# Redesigning a minibinder for the B5 domain of phenylalanine–tRNA ligase

The target is the B5 domain of the phenylalanine–tRNA ligase beta subunit from *Mycoplasma mycoides* subsp. *mycoides* SC.

Target sequence: KNKQSLEIKLNEINDLLGTNLTIKQIKSLFKHLDFKITNKDDLLDFQIDQNRIDITSKNDLCEEVARLYSYDKIDE

Starting binder: SERRRRIRRRMVFLIEAYIGLFPQPEKELAFKAAKVIRLLREAAAEDPDAPPETRRIVEEVIAVLEAIARGEADKEEAKRRLEELRARLRRQ

Co-folded model of the target and the binder:
Amino acid sequence: KNKQSLEIKLNEINDLLGTNLTIKQIKSLFKHLDFKITNKDDLLDFQIDQNRIDITSKNDLCEEVARLYSYDKIDE
Amino acid sequence: SERRRRIRRRMVFLIEAYIGLFPQPEKELAFKAAKVIRLLREAAAEDPDAPPETRRIVEEVIAVLEAIARGEADKEEAKRRLEELRARLRRQ
Repeated sequence: KNKQSLEIKLNEINDLLGTNLTIKQIKSLFKHLDFKITNKDDLLDFQIDQNRIDITSKNDLCEEVARLYSYDKIDE
Repeated sequence: SERRRRIRRRMVFLIEAYIGLFPQPEKELAFKAAKVIRLLREAAAEDPDAPPETRRIVEEVIAVLEAIARGEADKEEAKRRLEELRARLRRQ
């Protein structure tokens, strides 16, 4: 099982996704998932769901945020 | 420009997310296609001076989604076409 954590800046996420998400919005996307997100200023620390062995890099994490965000927009 | 690139990425991710819904029943796909059309048009409107090729690709995506929304699309062909168009848009 994966016990990895990943650090990423808010602007790294927003630049890749083309969005202006707040940290609160990003935390909300993961609300019902087994991820734990903390932050100091704009630096976020993601504790990765232990079953998600496929998420090992910042890029993998950004793609997961993009997937969740896009599904959220479609289901609104 | 950076703004243009961000808008294009949002559209690419929306298309990718929609493709991921294809296991869902056709009625649900049709309903959600209508939502994706609106989201794509909103994103495109944020860059009205986008390159002609980018605008053409987006209109082709919308045409496929419109066919899905009307229940007039072959599901597997529509998925394959959307995958092709997404890849073309990403390369812009």

Every structure and every change in binding described here is a computer prediction, not a laboratory measurement.

## Design 1: R6E and L21K

Both changes fall in the binder's first helix, where Arg6 rests against the target's Gly18 and Leu21 against the target's Tyr71. If they are made, binding is predicted to be far poorer, so the starting binder remains the incumbent, the best design so far.

Glu6 now lies against the target's Leu17. Lys21 touches the target's Tyr71 and Ile74, hydrogen-bonds to the Tyr71 backbone and forms a salt bridge with Asp75. These additions may not repay the cost of putting a charge on a hydrophobic patch, or of bringing an acid near the target's Asp15. Either change could be responsible.

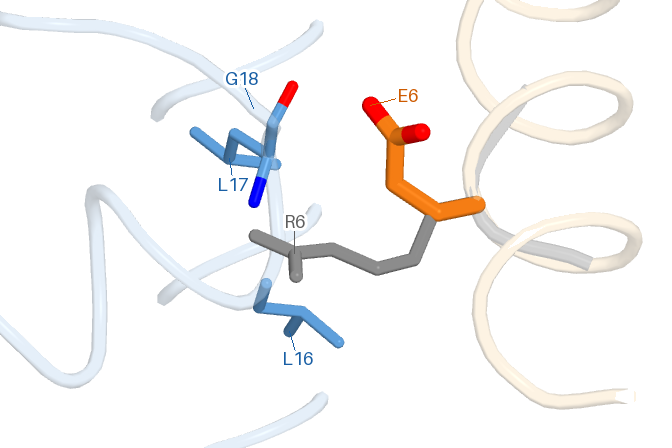
R6E near the target's Leu16, Leu17 and Gly18, with the old binder laid onto the new pose, the old side chain in gray, the new one in orange and target residues in blue. Only one of the repeated predictions is pictured each time, with dashes for its possible hydrogen bonds; a bond that most other predictions lack is treated as absent in the text.

## Design 2: A17F

The binder's Ala17, also in the first helix, nestles against the target's Ser70 and Tyr71. The predicted binding outlook for A17F is strongly negative, and the incumbent stays.

The variant has no reliable docked structure, so there are no new contacts to read. Alanine's methyl group lets a helix approach its partner closely, and a phenyl ring probably needs more room than this spot offers.

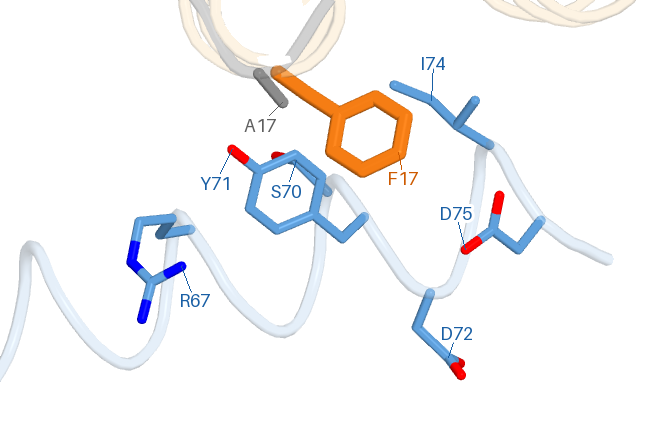
A17F laid onto the earlier design's pose, with the target's Arg67, Ser70, Tyr71, Asp72, Ile74 and Asp75.

## Design 3: Y18F

Next door, the binder's Tyr18 only grazes the target's Ile74. Computed binding after Y18F is on par with that of the incumbent, and the change is not kept.

Phe18 brushes Ile74 just as lightly. The two side chains differ only by a hydroxyl group, which seems to contribute little here.

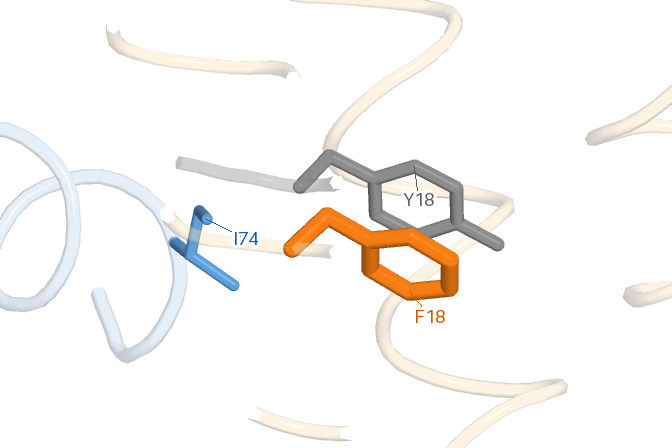
Y18F beside the target's Ile74.

## Design 4: F13Y and A17L

The binder's Phe13 sits on the target's Ala66, one helical turn from where binder Ala17 meets Ser70 and Tyr71. Against the incumbent, F13Y with A17L is predicted to leave a much poorer binder, and both are dropped.

No dependable binding arrangement emerges. Crowding by Leu17 would fit the result with phenylalanine at that position, although the added hydroxyl on Tyr13 cannot be ruled out.

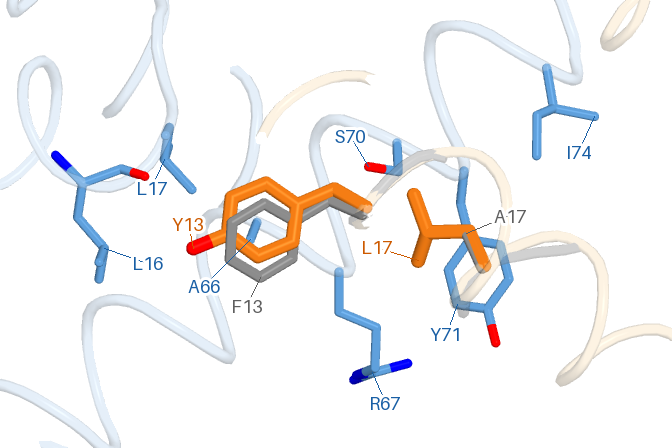
F13Y and A17L laid onto the earlier design's pose, with the target's Leu16, Leu17, Ala66, Arg67, Ser70, Tyr71 and Ile74.

## Design 5: L14M and G20A

These first-helix residues make only glancing contact: Leu14 with the target's Ser70 and Ile74, and Gly20 with its Tyr71. In the model, L14M and G20A render the binder less sticky toward the target, so neither is carried forward.

Met14 settles more fully against Ser70 and Ile74, while Ala20 still just skims Tyr71. The binder's Lys35 also gains a hydrogen bond to the backbone of the target's Glu76. The contacts do not explain the decline.

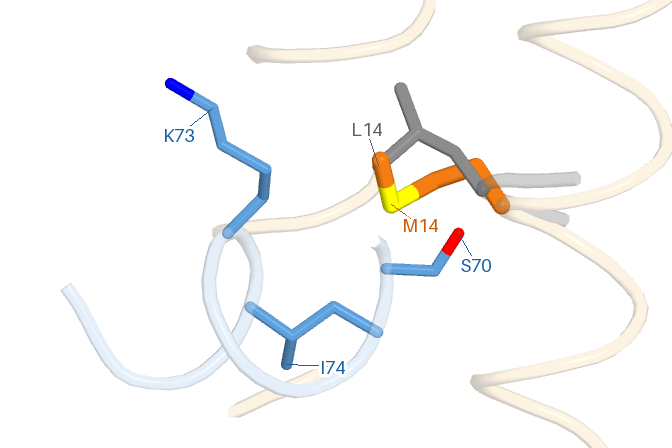
L14M with the target's Ser70, Lys73 and Ile74.

## Design 6: K32R and V36E

In the binder's second helix, Lys32 and Val36 both press on the target's Ile74, and Lys32 also forms a salt bridge with the target's Asp75. If K32R and V36E are made, binding is expected to be far poorer. The incumbent holds.

The complex cannot be modelled with confidence. Arginine preserves the positive charge, so suspicion falls more on Glu36, which would have to shed water to lie against an isoleucine. Neither change is tested alone, however.

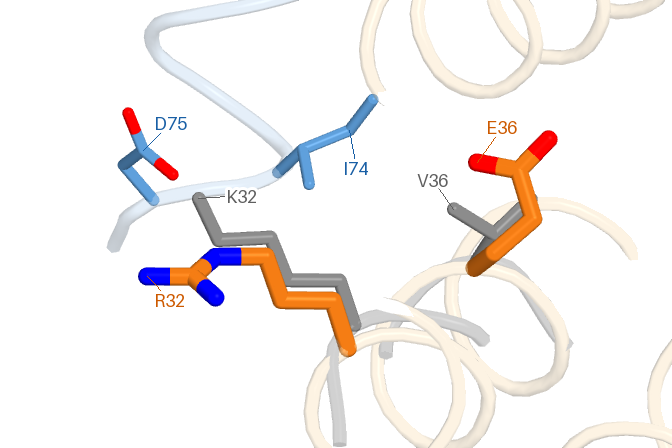
K32R and V36E laid onto the earlier design's pose, with the target's Ile74 and Asp75.

## Design 7: A17R and K32A

This pair involves both helices: binder Ala17, against the target's Ser70 and Tyr71, and binder Lys32, against Ile74 and Asp75. The computed binding outlook is sharply negative, and the pair is set aside.

The prediction finds no convincing placement for the binder. Arginine is probably too large for position 17, while alanine at 32 has no charge to offer Asp75 and little reach toward Ile74. Either could be enough.

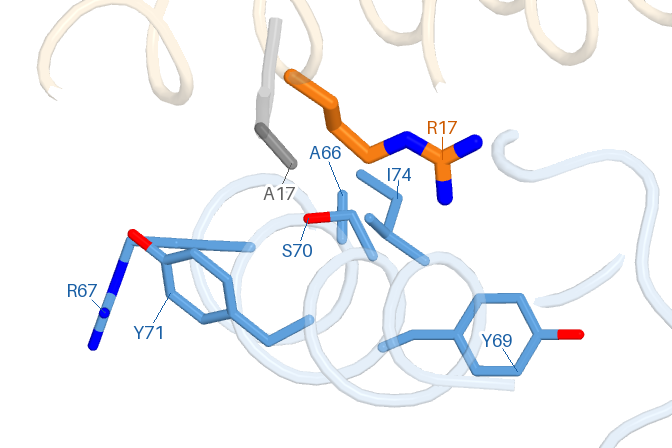
A17R with the target's Ala66, Arg67, Tyr69, Ser70, Tyr71 and Ile74.

## Design 8: K32N

Here the binder's Lys32, with its contacts to the target's Ile74 and Asp75, is changed alone. Predicted binding after K32N is worse than that of the incumbent, so lysine stays.

Asn32 still touches Ile74, but the short, neutral amide cannot form the salt bridge. Elsewhere, binder Arg6 pairs with the target's Asp15, and binder Lys35 hydrogen-bonds to the backbone of Ile74 and Glu76. These gains apparently do not make up for the lost charge pair.

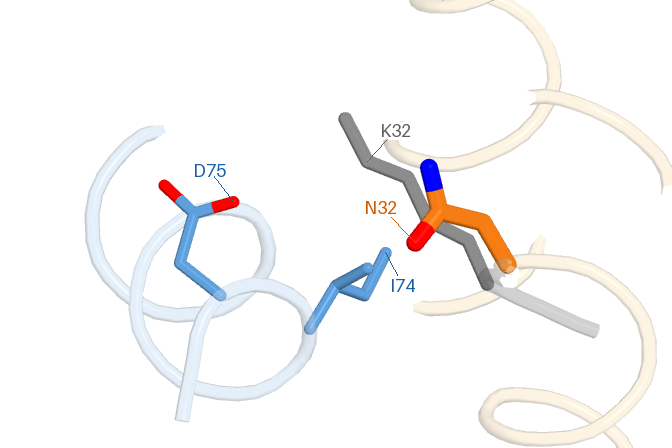
K32N with the target's Ile74 and Asp75.

## Design 9: Y18V and L39H

The binder's Tyr18 lightly touches the target's Ile74, and its Leu39, in the second helix, lies across Lys73 and Ile74. Against the incumbent, Y18V with L39H is predicted to give a far weaker binder, and neither is retained.

The docking is too uncertain to interpret. Histidine is a polar substitute for leucine on a surface made of isoleucine and a lysine's hydrocarbon stem. Valine, smaller than tyrosine and less comfortable in helices, might also disturb the binder's own fold.

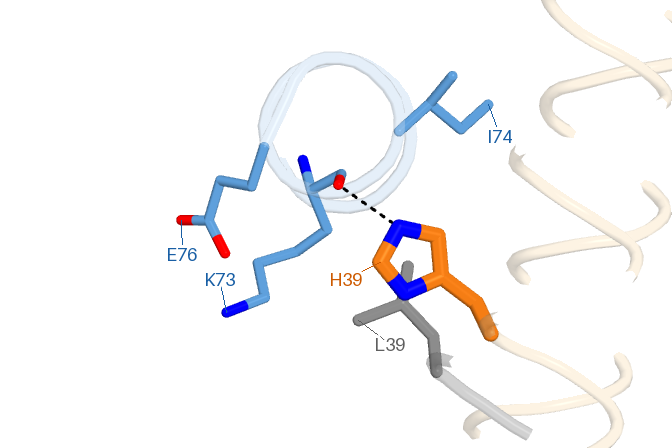
L39H with the target's Lys73, Ile74 and Glu76.

## Design 10: R6K

The binder's Arg6 leans on Gly18, in a loop of the target. As modelled, R6K renders the binder no more or less sticky, and arginine is kept.

Lys6 holds on to Gly18 and also reaches the target's Asp15, forming a salt bridge. The position seems to accept either long, positive side chain, and an extra salt bridge need not bring a predicted gain.

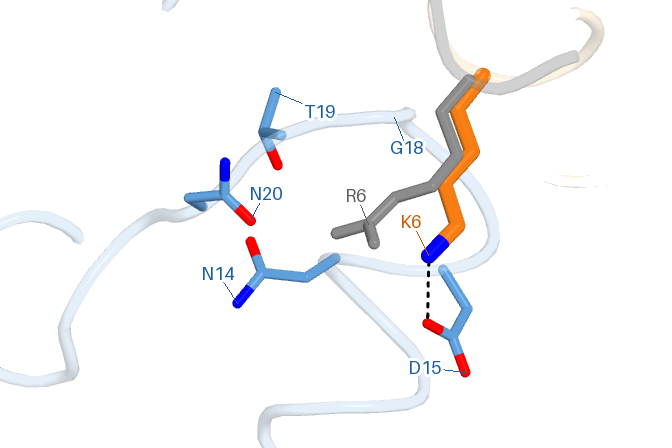
R6K with the target's Asn14, Asp15, Gly18, Thr19 and Asn20.

## Design 11: R10I and L39F

In the first helix, binder Arg10 just reaches the target's Leu17 and Gly18, while binder Leu39 covers Lys73 and Ile74. If R10I and L39F are made, binding is predicted to be much poorer, leaving the incumbent in place.

No trustworthy complex results. Phenylalanine and histidine both put a rigid ring at position 39, so leucine's shape may matter as well as its hydrophobicity. Each comes with a second change, though, and here the loss of Arg10 could be the cause.

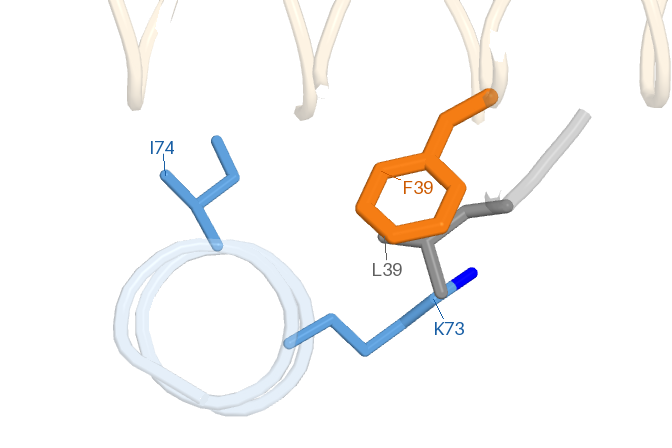
L39F with the target's Lys73 and Ile74.

## Design 12: A17K and R86K

Binder Ala17 abuts the target's Ser70 and Tyr71, whereas Arg86, in the binder's fourth helix, has no lasting contact with the target. The predicted binding outlook for A17K with R86K is very negative, and both are discarded.

The binder's position is left unresolved. R86K is a conservative swap away from the interface, making Lys17 the likelier cause. Aromatic, aliphatic and charged replacements for Ala17 have all appeared in designs that fare badly, and their common feature is greater size.

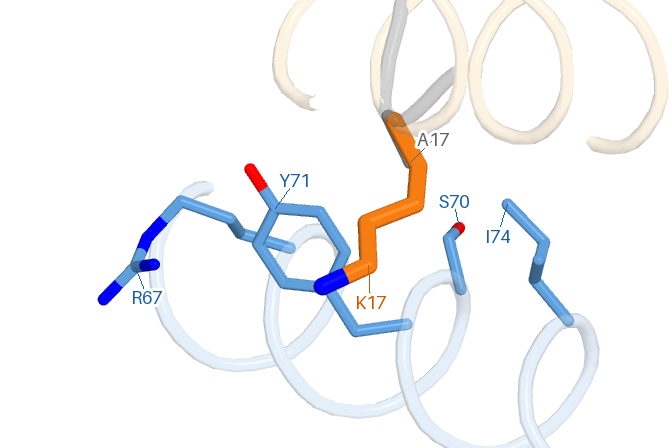
A17K laid onto the earlier design's pose, with the target's Arg67, Ser70, Tyr71 and Ile74.

## Design 13: F13D and T54E

The binder's Phe13 rests on the target's Ala66, and Thr54, in the binder's third helix, makes no consistent target contact. Predicted binding after F13D and T54E is better than that of the incumbent. This design becomes the new incumbent, carrying both changes forward.

Glu54 also stays clear of the target, while Asp13 sits near the target's Glu63, a meeting of like charges that would normally be unfavorable. The new contacts lie further back along the first helix. Binder Arg9 packs against the target's Leu17 and forms a salt bridge with Glu63, and binder Arg5 hydrogen-bonds to the backbone of the target's Asp15.

Removing the bulky ring may let this end of the helix settle closer, with Arg9 offsetting the neighboring acids. That is an inference, and the contributions of the two changes cannot be separated.

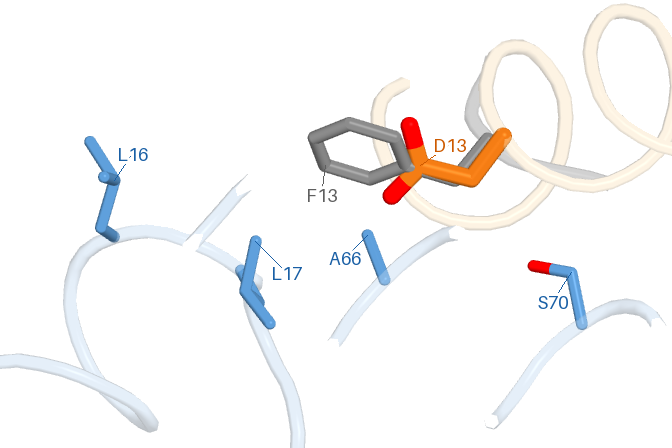
F13D with the target's Leu16, Leu17, Ala66 and Ser70.

## Design 14: A43L

Ala43 lies further along the binder's second helix and does not steadily touch the target. Against the incumbent, A43L is predicted to make a better binder. It joins F13D and T54E in the new incumbent.

Leu43 does not engage the target either. Binder Arg10 now packs against the target's Gly18, while binder Leu39 loses touch with Ile74. The larger side chain may adjust how the binder's helices sit together, but the contacts offer no direct explanation.

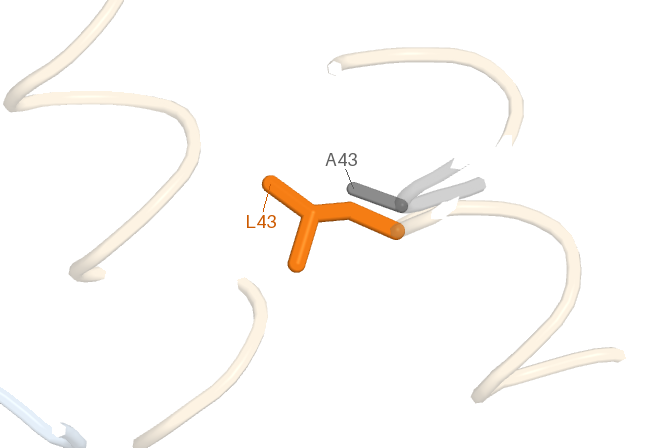
A43L, with no target residue close enough to be drawn.

## Design 15: K32F

In the incumbent, binder Lys32 still lies along the target's Ile74 and pairs with Asp75. By prediction, K32F renders the binder far less sticky toward the target, and it is rejected.

Phe32 keeps the Ile74 contact, and binder Leu14 gains one, but the salt bridge disappears. Binder Lys35 also lets go of Ile74, and binder Arg5 loses a hydrogen bond to the target's Leu16 backbone. As with asparagine, touching Ile74 seems insufficient without a positive charge for Asp75.

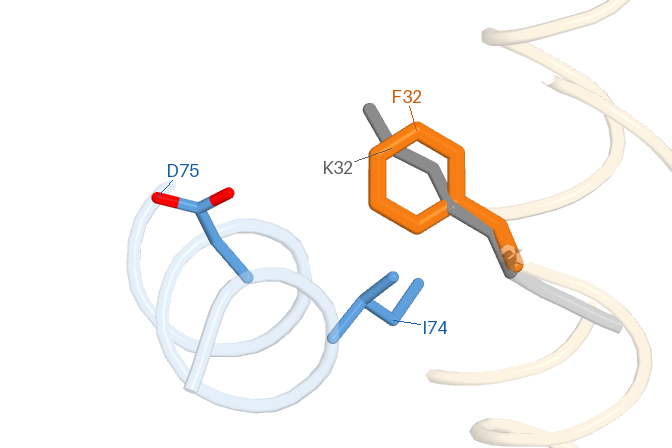
K32F with the target's Ile74 and Asp75.

## Design 16: A67E

The binder's Ala67 belongs to its third helix and has no persistent target contact. If A67E is made, binding is predicted to be comparable, and the incumbent is unchanged.

Glu67 likewise stays off the interface, which probably explains why the added charge matters so little.

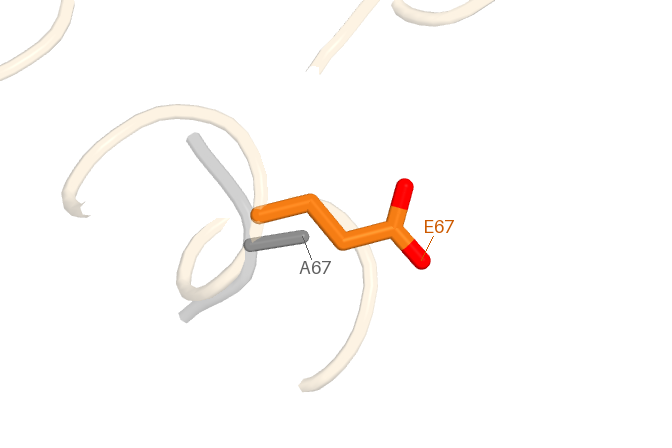
A67E, with no target residue near enough to be shown.

## The final design

The best design overall is design 14, carrying F13D, T54E and A43L. It is predicted to bind far better than the starting binder, and its interface is modelled with confidence.

Final binder: SERRRRIRRRMVDLIEAYIGLFPQPEKELAFKAAKVIRLLRELAAEDPDAPPEERRIVEEVIAVLEAIARGEADKEEAKRRLEELRARLRRQ

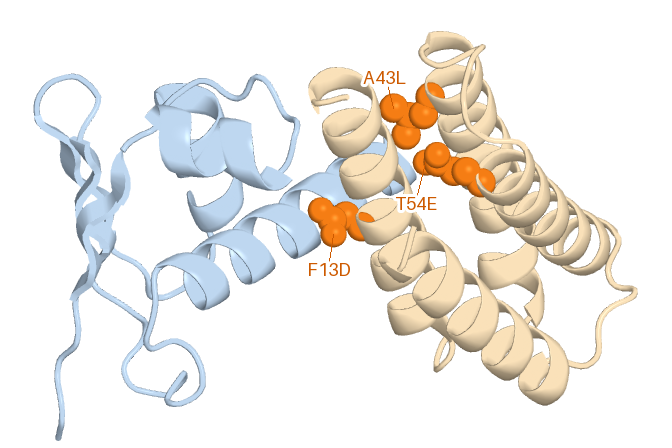
The whole final complex, with the target in pale blue, the binder in pale orange and the side chains that differ from the start as orange spheres.

## What this target wants from a binder

The predictions favor long, positive side chains early in the first helix. In the final design, binder Arg5 hydrogen-bonds to the backbone of the target's Asp15 and Leu16. Arg6 pairs with Asp15, touches Gly18 and hydrogen-bonds to the Thr19 backbone, and lysine serves about as well there in the starting binder. Arg9 engages the target's Leu17 and Glu63, and Arg10 rests on Gly18.

Further along, binder position 13 needs no aromatic ring, since aspartate packs against the target's Ala66 despite the nearby Glu63. Position 17 appears to need a small side chain such as alanine against the target's Ser70 and Tyr71, with binder Leu21 adding hydrophobic contact on Tyr71.

On the second helix, the predictions favor lysine at 32, whose stem lies on the target's Ile74 while its charge meets Asp75. Binder Lys35 and Val36 also surround Ile74, Lys35 reaches the target's Glu76 backbone, and Leu39 covers Lys73. Away from the interface, leucine is favored over alanine at binder position 43.

The clearest things to avoid are bulk at binder position 17 and an uncharged residue at 32. With less certainty, because they appear only in paired changes, the predictions also disfavor an acid at 6, a charge at 21 or 36, and a ring at 39.